Recognising a mixed nonpolar and charged surface on an anti-sigma factor antagonist

A surface that mixes nonpolar side chains with arginines poses two problems at once. A binder must cover the nonpolar groups closely, and it must do so without cutting nearby charges and hydrogen-bonding groups off from water or another partner. The site considered here is such a surface, a largely helical face of an anti-sigma factor antagonist from Streptomycetaceae, and the binder is a 92-residue miniprotein. All structures and binding outcomes below are computed predictions, and none has been measured in an assay.

Target sequence: MIVRLDGAVDLEDRHPLQQALARVVQSRPPRLIVDLTGLAFCHSVCLNALLTARRRARAVGVEMVLAAPPPQTRRVLEITGADEVFTICSDVRSALADTCPPHSP

Starting binder sequence: QEFRGEGVRARVDVERLPDGRVRVVLEVEYLKDGQPVTRRREFVEPFDRDAEPRGPMVLLLDDENWLNIRMDAAGRVEEVTFTEDDRDYVLN

The predicted pose of the binder on its target:
Amino acid sequence: MIVRLDGAVDLEDRHPLQQALARVVQSRPPRLIVDLTGLAFCHSVCLNALLTARRRARAVGVEMVLAAPPPQTRRVLEITGADEVFTICSDVRSALADTCPPHSP
Amino acid sequence: QEFRGEGVRARVDVERLPDGRVRVVLEVEYLKDGQPVTRRREFVEPFDRDAEPRGPMVLLLDDENWLNIRMDAAGRVEEVTFTEDDRDYVLN
Repeated sequence: MIVRLDGAVDLEDRHPLQQALARVVQSRPPRLIVDLTGLAFCHSVCLNALLTARRRARAVGVEMVLAAPPPQTRRVLEITGADEVFTICSDVRSALADTCPPHSP
Repeated sequence: QEFRGEGVRARVDVERLPDGRVRVVLEVEYLKDGQPVTRRREFVEPFDRDAEPRGPMVLLLDDENWLNIRMDAAGRVEEVTFTEDDRDYVLN
């Protein structure tokens, strides 16, 4: 299952994004790939929605992967500490092939 | 500056550096799976100033708990919200 985020993410209302991700997680795909290619900047609205979706995915056994974060989004993930809890792939192809770097213990 | 609520205590210190960046130091005590833990985070200005207005910032404490920190236009911490188990707790 691939979900793409783009510049249409509402910077002031996280509920539509949270609901969309919740619906995907509820369908229990073995893997949820969030394509960040079009998200030039990850505002707190987006990050809160992703973290909430991750918690829900873990609760039901859905593997969640973030793919292809542009440079500023990658920086936000690093500064917030989110890069330590998400699996992040450099491109969608690697996420589909399950060839991203493994989680370190 | 100290924020508290629901068994969570956060001390937040903000310092404006001479070059205009902001250093934030956090010390948070909270419960993880019923166990008291303390987490310390320190960072300098979390985003590119030219590309982002000052707004709420997310900081992860661990793989299941995070904070939202809102700063005012002067760079002072105005609100801290702790997120745990699909609940958000505004700390005072």

In the starting model, the binder's fifth strand lies along the site. Its P56 and V58 rest on target S44, with V58 also reaching L47. Binder L59 touches target T80, while L60 sits among target L51, G81, A82 and V85 and forms a main-chain hydrogen bond with T80. From the next strand, binder W66 and N68 hydrogen-bond to target N48. Binder D63, D86 and D88 pair with target R58, R55 and R14, respectively. This design is the initial running best, and each new design is made from the running best and compared with it. Changes always refer to binder residues.

The first design, V58Y+W66V+E84M, is predicted to bind far more weakly. It puts a large ring where valine meets target S44 and L47, and a small side chain where tryptophan covers target L51 and R55 and bonds to N48. Binder E84 only grazes target R55. No reliable pose emerges, so crowding at 58 and a gap at 66 are possibilities that cannot be separated.

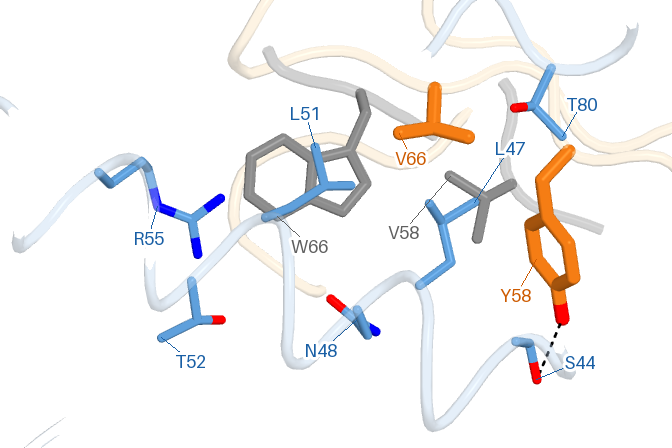
V58Y and W66V are shown with target S44, L47, N48, L51 and R55, with old side chains gray, new ones orange and target residues blue. Dashes in these pictures mark polar contacts in a single prediction; some don't hold up in repeat predictions, and the text doesn't count them.

W66Y alone comes out behind in the prediction. Tyrosine is aromatic and can donate a hydrogen bond, but its ring is smaller and its donor lies elsewhere. The pose is uncertain, though a reasonable inference is that it cannot both reach target N48 and cover L51 as the indole does.

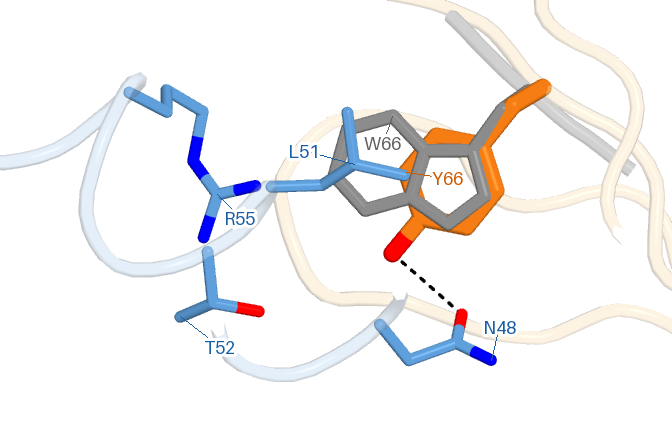
W66Y is shown with target N48, L51, T52 and R55.

With R41M+E64D+D85M, computed binding goes down. Before the change, binder R41 brushes target T80 and G81, D85 brushes target R55, and the backbone of E64 bonds to that arginine. The design removes two charges and shortens an acidic loop residue. These modest contacts do not explain the loss, and there is no dependable pose to consult.

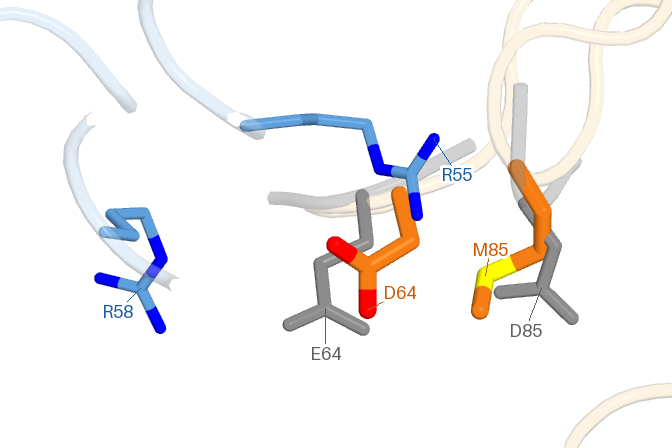
E64D and D85M are shown with target R55 and R58.

E64S+N65Q+W66Y is far inferior by the score. Binder N65 has no lasting contact to lose, and E64 binds target R55 through backbone atoms that serine also has. The binder cannot be placed with confidence. Since the drop exceeds that for W66Y alone, the neighbouring changes may add to the damage, perhaps by altering the turn leading into the sixth strand.

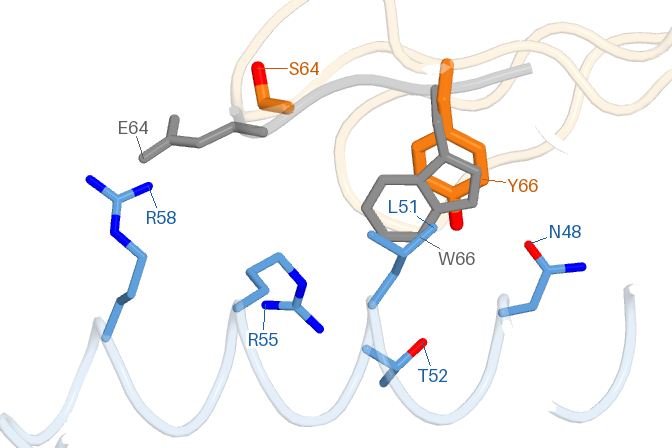
W66Y and E64S are shown with target N48, L51, T52, R55 and R58.

F47L+L60Y+D88S is predicted to impair binding severely. Binder F47 lies in a loop with no consistent target contact. Tyrosine at 60 brings bulk and a hydroxyl to the nonpolar patch around target L51, A82 and V85, and serine at 88 cannot keep the salt bridge to target R14. Either could matter, but the model offers no trustworthy pose.

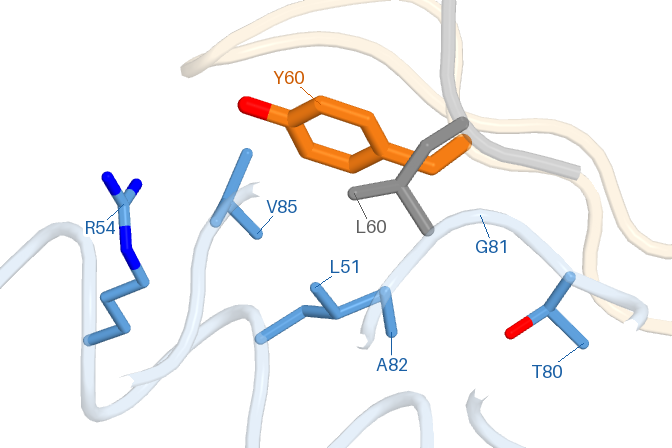
L60Y is shown with target L51, T80, G81, A82 and V85.

Computed binding also falls sharply with A51L+L60Y+W66I. Binder A51 makes no regular contact, whereas L60 and W66 both lean on target L51. Both of those partners are replaced together, and isoleucine has no side-chain donor for target N48. A poor fit around that leucine is plausible, though the pose is unresolved.

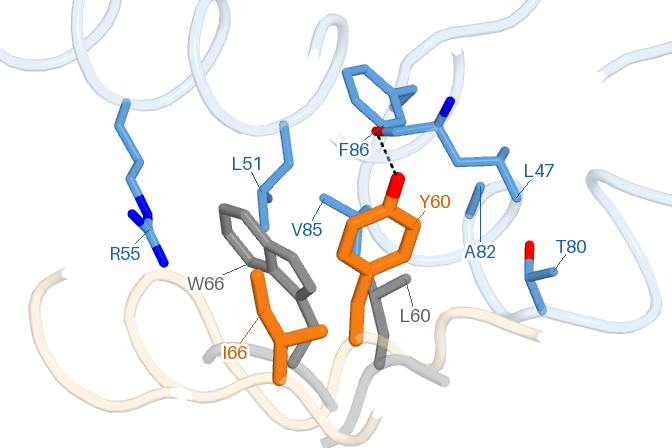
L60Y and W66I are shown with target L47, L51, R55, A82 and V85.

E52A leaves predicted binding about level. The glutamate, in a binder loop, rests against target F41, and alanine keeps no steady contact. That touch apparently contributes little in this design. The change is not kept.

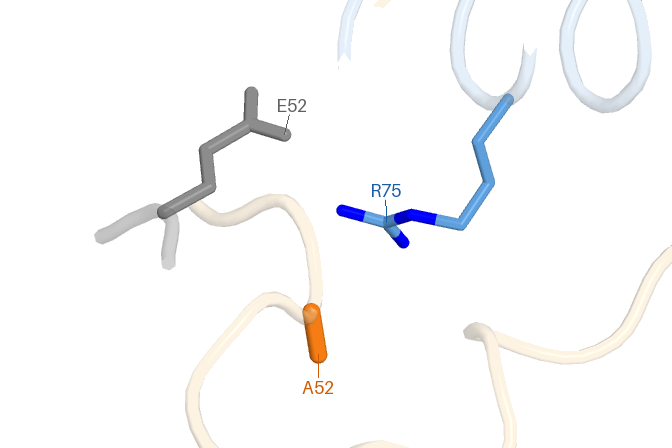
E52A is shown with target R75, the old binder being laid onto the new pose.

D63Y+E64Y+W66Y comes out far behind in the prediction. Binder D63 normally pairs with target R58 and bonds through its backbone to target R54. Two loop carboxylates beside a row of arginines become bulky neutral rings, and the tryptophan goes too. Lost charge complementarity may compound the cost of W66Y, but no convincing pose is available to show it.

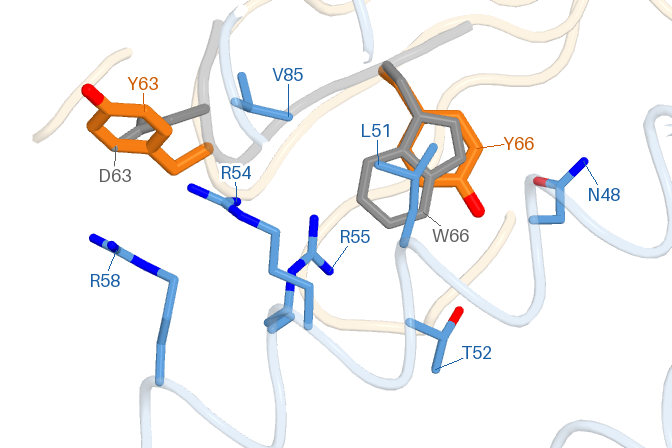
D63Y and W66Y are shown with target N48, L51, R54, R55 and R58, the variant being laid onto the earlier design's pose.

L60Y+E64Q+W66M is predicted to bind much more weakly, and its pose is uncertain. Methionine is nonpolar but offers neither a flat ring for target L51 and R55 nor a donor for N48, while glutamine neutralises binder position 64. Tyrosine at 60 again accompanies a large loss, which suggests limited room there, although it is never the only change.

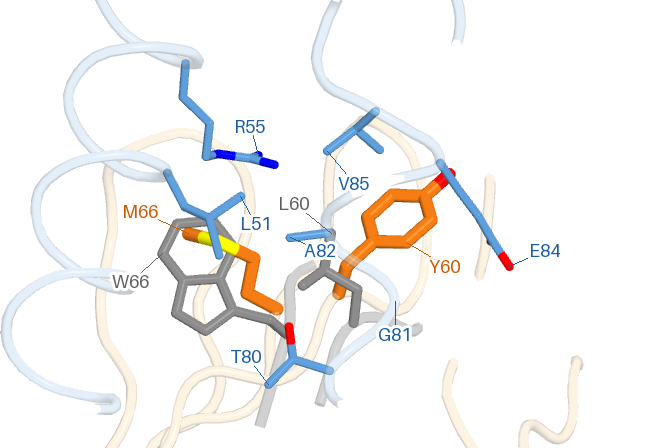
L60Y and W66M are shown with target L51, R55, T80, A82 and V85.

R41K+P46H+M57Q makes little difference to computed binding. Binder R41 skims target T80 and G81, and P46 and M57 skim target I79. None of the replacements holds a contact, and binder L59 also loses its touch on target T80. This edge seems too loosely engaged for the losses to register, and the starting design remains the running best.

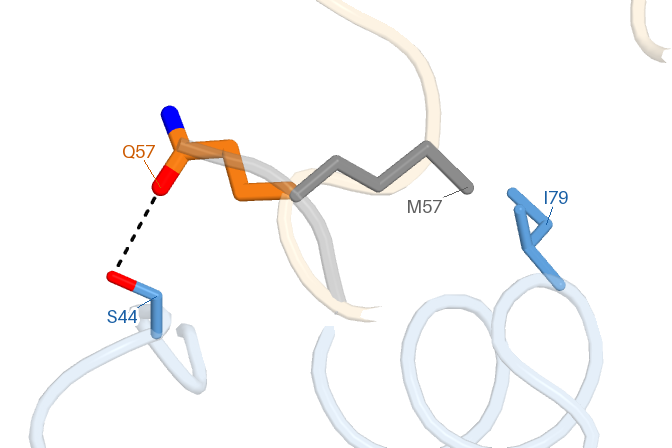
M57Q is shown with target S44 and I79.

By the score, E64S+N68Q+D85F is markedly inferior. Glutamine retains the amide with which binder N68 bonds to target N48, but carries it one carbon farther out. The other changes remove two acids near target R55. A misplaced amide or weaker electrostatic attraction could be responsible, and with no firm pose the question stays open.

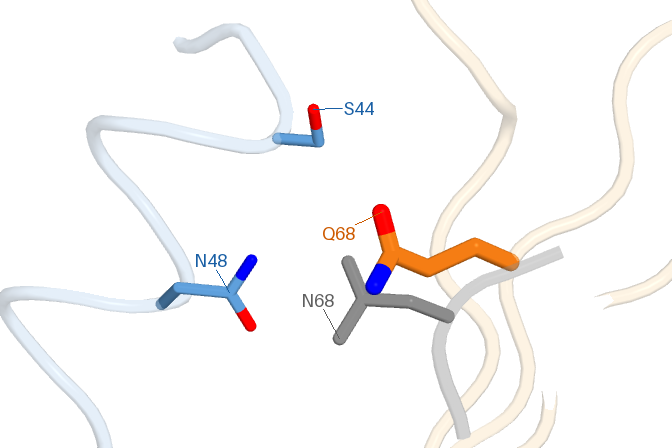
N68Q is shown with target S44 and N48.

V58S+D63I+N68H sends computed binding steeply down. It places a hydroxyl where valine meets target L47, removes the partner of target R58, and swaps the amide facing target N48 for an imidazole. Three kinds of interaction are disturbed at once and the pose is unreliable, so no single change can be blamed.

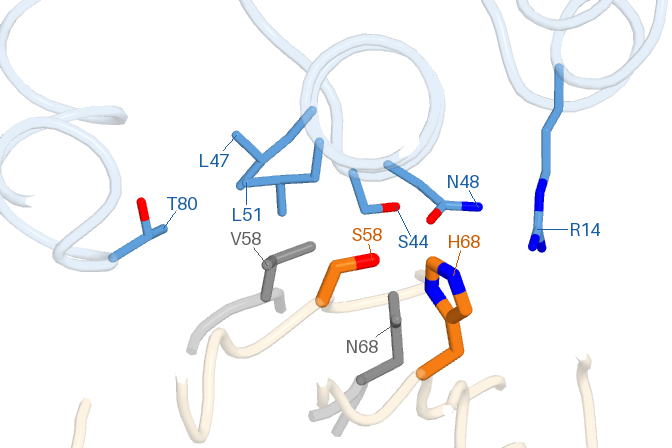
V58S and N68H are shown with target S44, L47, N48 and L51.

L59Y+L60V+D85N is predicted to improve binding and becomes the running best. Valine at 60 keeps leucine's contacts with target L51, G81, A82 and V85, along with the main-chain bond to T80. Tyrosine at 59 touches target T80 more lightly than leucine did, and position 85 still only grazes target R55. Elsewhere, binder R39 pairs with target E84, D63 gains a salt bridge to target R54, and W66 reaches target T52, while the backbone bond from E64 to target R55 is lost. A shorter side chain that favours a strand may let the binder settle closer, but the credit belongs to the three changes together.

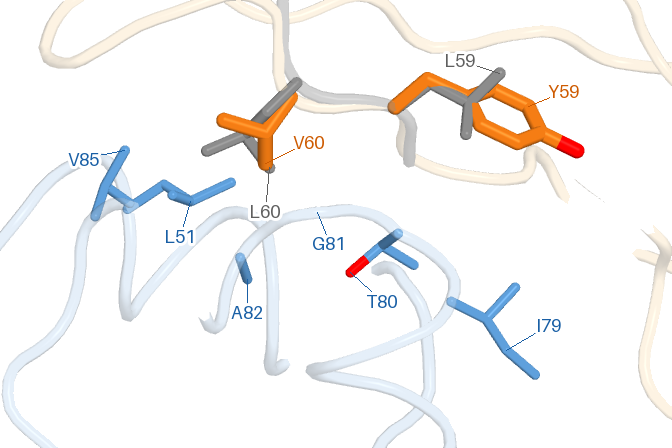
L60V and L59Y are shown with target L51, I79, T80, G81, A82 and V85.

P56I comes out ahead in the prediction and is carried forward. In the previous running best, the proline's backbone hydrogen-bonds to target S44, whereas isoleucine packs against that serine. The adjoining binder loop also engages, with A51 meeting target F41 and E52 bonding to the side chain and backbone of S44. The R39 salt bridge to target E84 is lost, as are contacts of binder F43 and P46 with target I79. Exchanging proline's constrained ring for a branched side chain probably helps the strand and loop fit around S44.

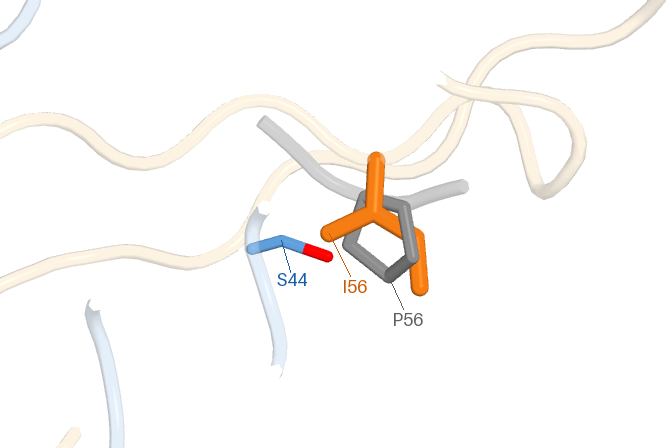
P56I is shown with target S44.

With E29T, computed binding is essentially unchanged. This position on the binder's third strand makes no stable target contact as either residue, so the lost charge has no evident partner to affect. The change is not retained.

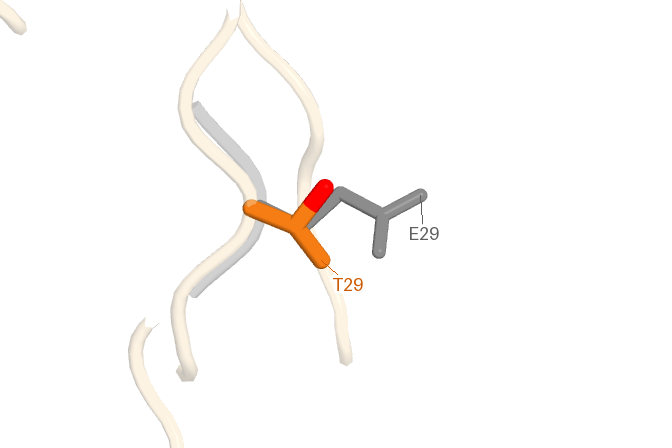
E29T is shown, with no target residue close enough to be drawn.

W66Y, now made on the running best that carries I56, is predicted to impair binding greatly. Tyrosine still touches target L51 but loses tryptophan's hydrogen bond to N48 and its contact with T52. The whole pose shifts, and binder A51 and E52 leave target F41 and S44. Binder R39 regains target E84, and F43 and I56 meet target I79 and V76, but these gains do not compensate. The indole appears to help set the binder's position by combining broad packing with a precisely placed donor.

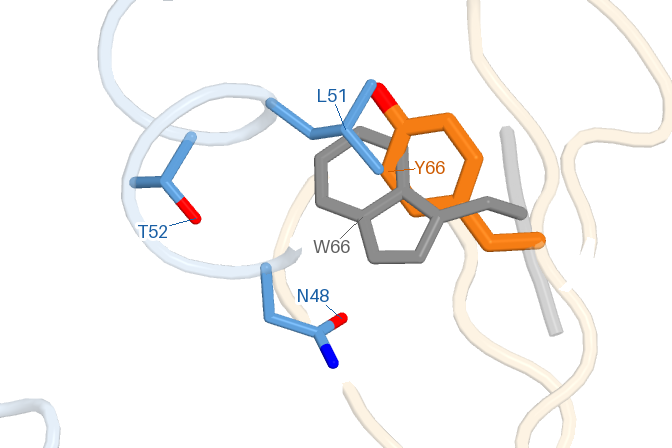
W66Y is shown with target N48, L51 and T52.

D50V+R54S+M57F is predicted to bind more tightly and becomes the running best. Binder position 54 gives up a salt bridge with target E12 and, as serine, hydrogen-bonds to target S44. Phenylalanine at 57 lies on target I79 and T80, where methionine had no persistent contact, and position 50 remains uninvolved. Binder R39 and E45 form salt bridges with target E84 and R75, and R41 bonds to the backbone of target E78, while A51 leaves target F41. The ring may secure this previously loose edge, though its effect is not isolated from the other changes.

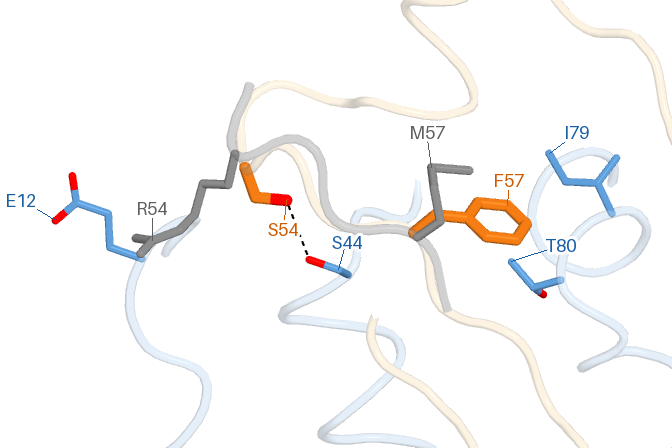
R54S and M57F are shown with target E12, S44, I79 and T80.

This design is the overall best. It carries D50V+R54S+P56I+M57F+L59Y+L60V+D85N and is predicted to bind far more tightly than the starting design, with a confidently modelled interface.

Final binder sequence: QEFRGEGVRARVDVERLPDGRVRVVLEVEYLKDGQPVTRRREFVEPFDRVAEPSGIFVYVLDDENWLNIRMDAAGRVEEVTFTENDRDYVLN

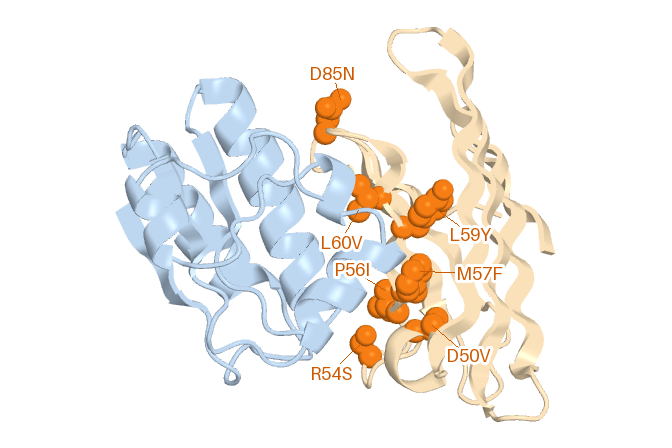
The whole final complex is shown with the target pale blue, the binder pale orange and the side chains that differ from the start as orange spheres.

For this target, the predictions favor a binder strand with compact, branched side chains: I56 on target S44, V58 on S44 and L47, and V60 among L51, A82 and V85, with its backbone bonded to T80. They most clearly favor tryptophan at binder position 66, covering target L51 and T52 and bonding to N48 alongside binder N68. With less certainty, they support an aromatic ring at 57 over target I79 and T80 and a small polar residue at 54 beside target S44.

Around this centre, the favored design matches charges. Binder D63 and E64 serve target R58, with D63 also pairing with target R54. Binder D86 meets target R55 and R56, D88 meets R14, and E45 meets R75, while binder R39 and R41 face target E84. The match is imperfect, since binder R49 lies near the like charge of target R75. The predictions argue most strongly against replacing W66, even with another aromatic residue. On the weaker evidence of combined changes, they also discourage tyrosine at 60, tyrosine or serine at 58, substitutes for N68, and loss of the acids at 63 and 88.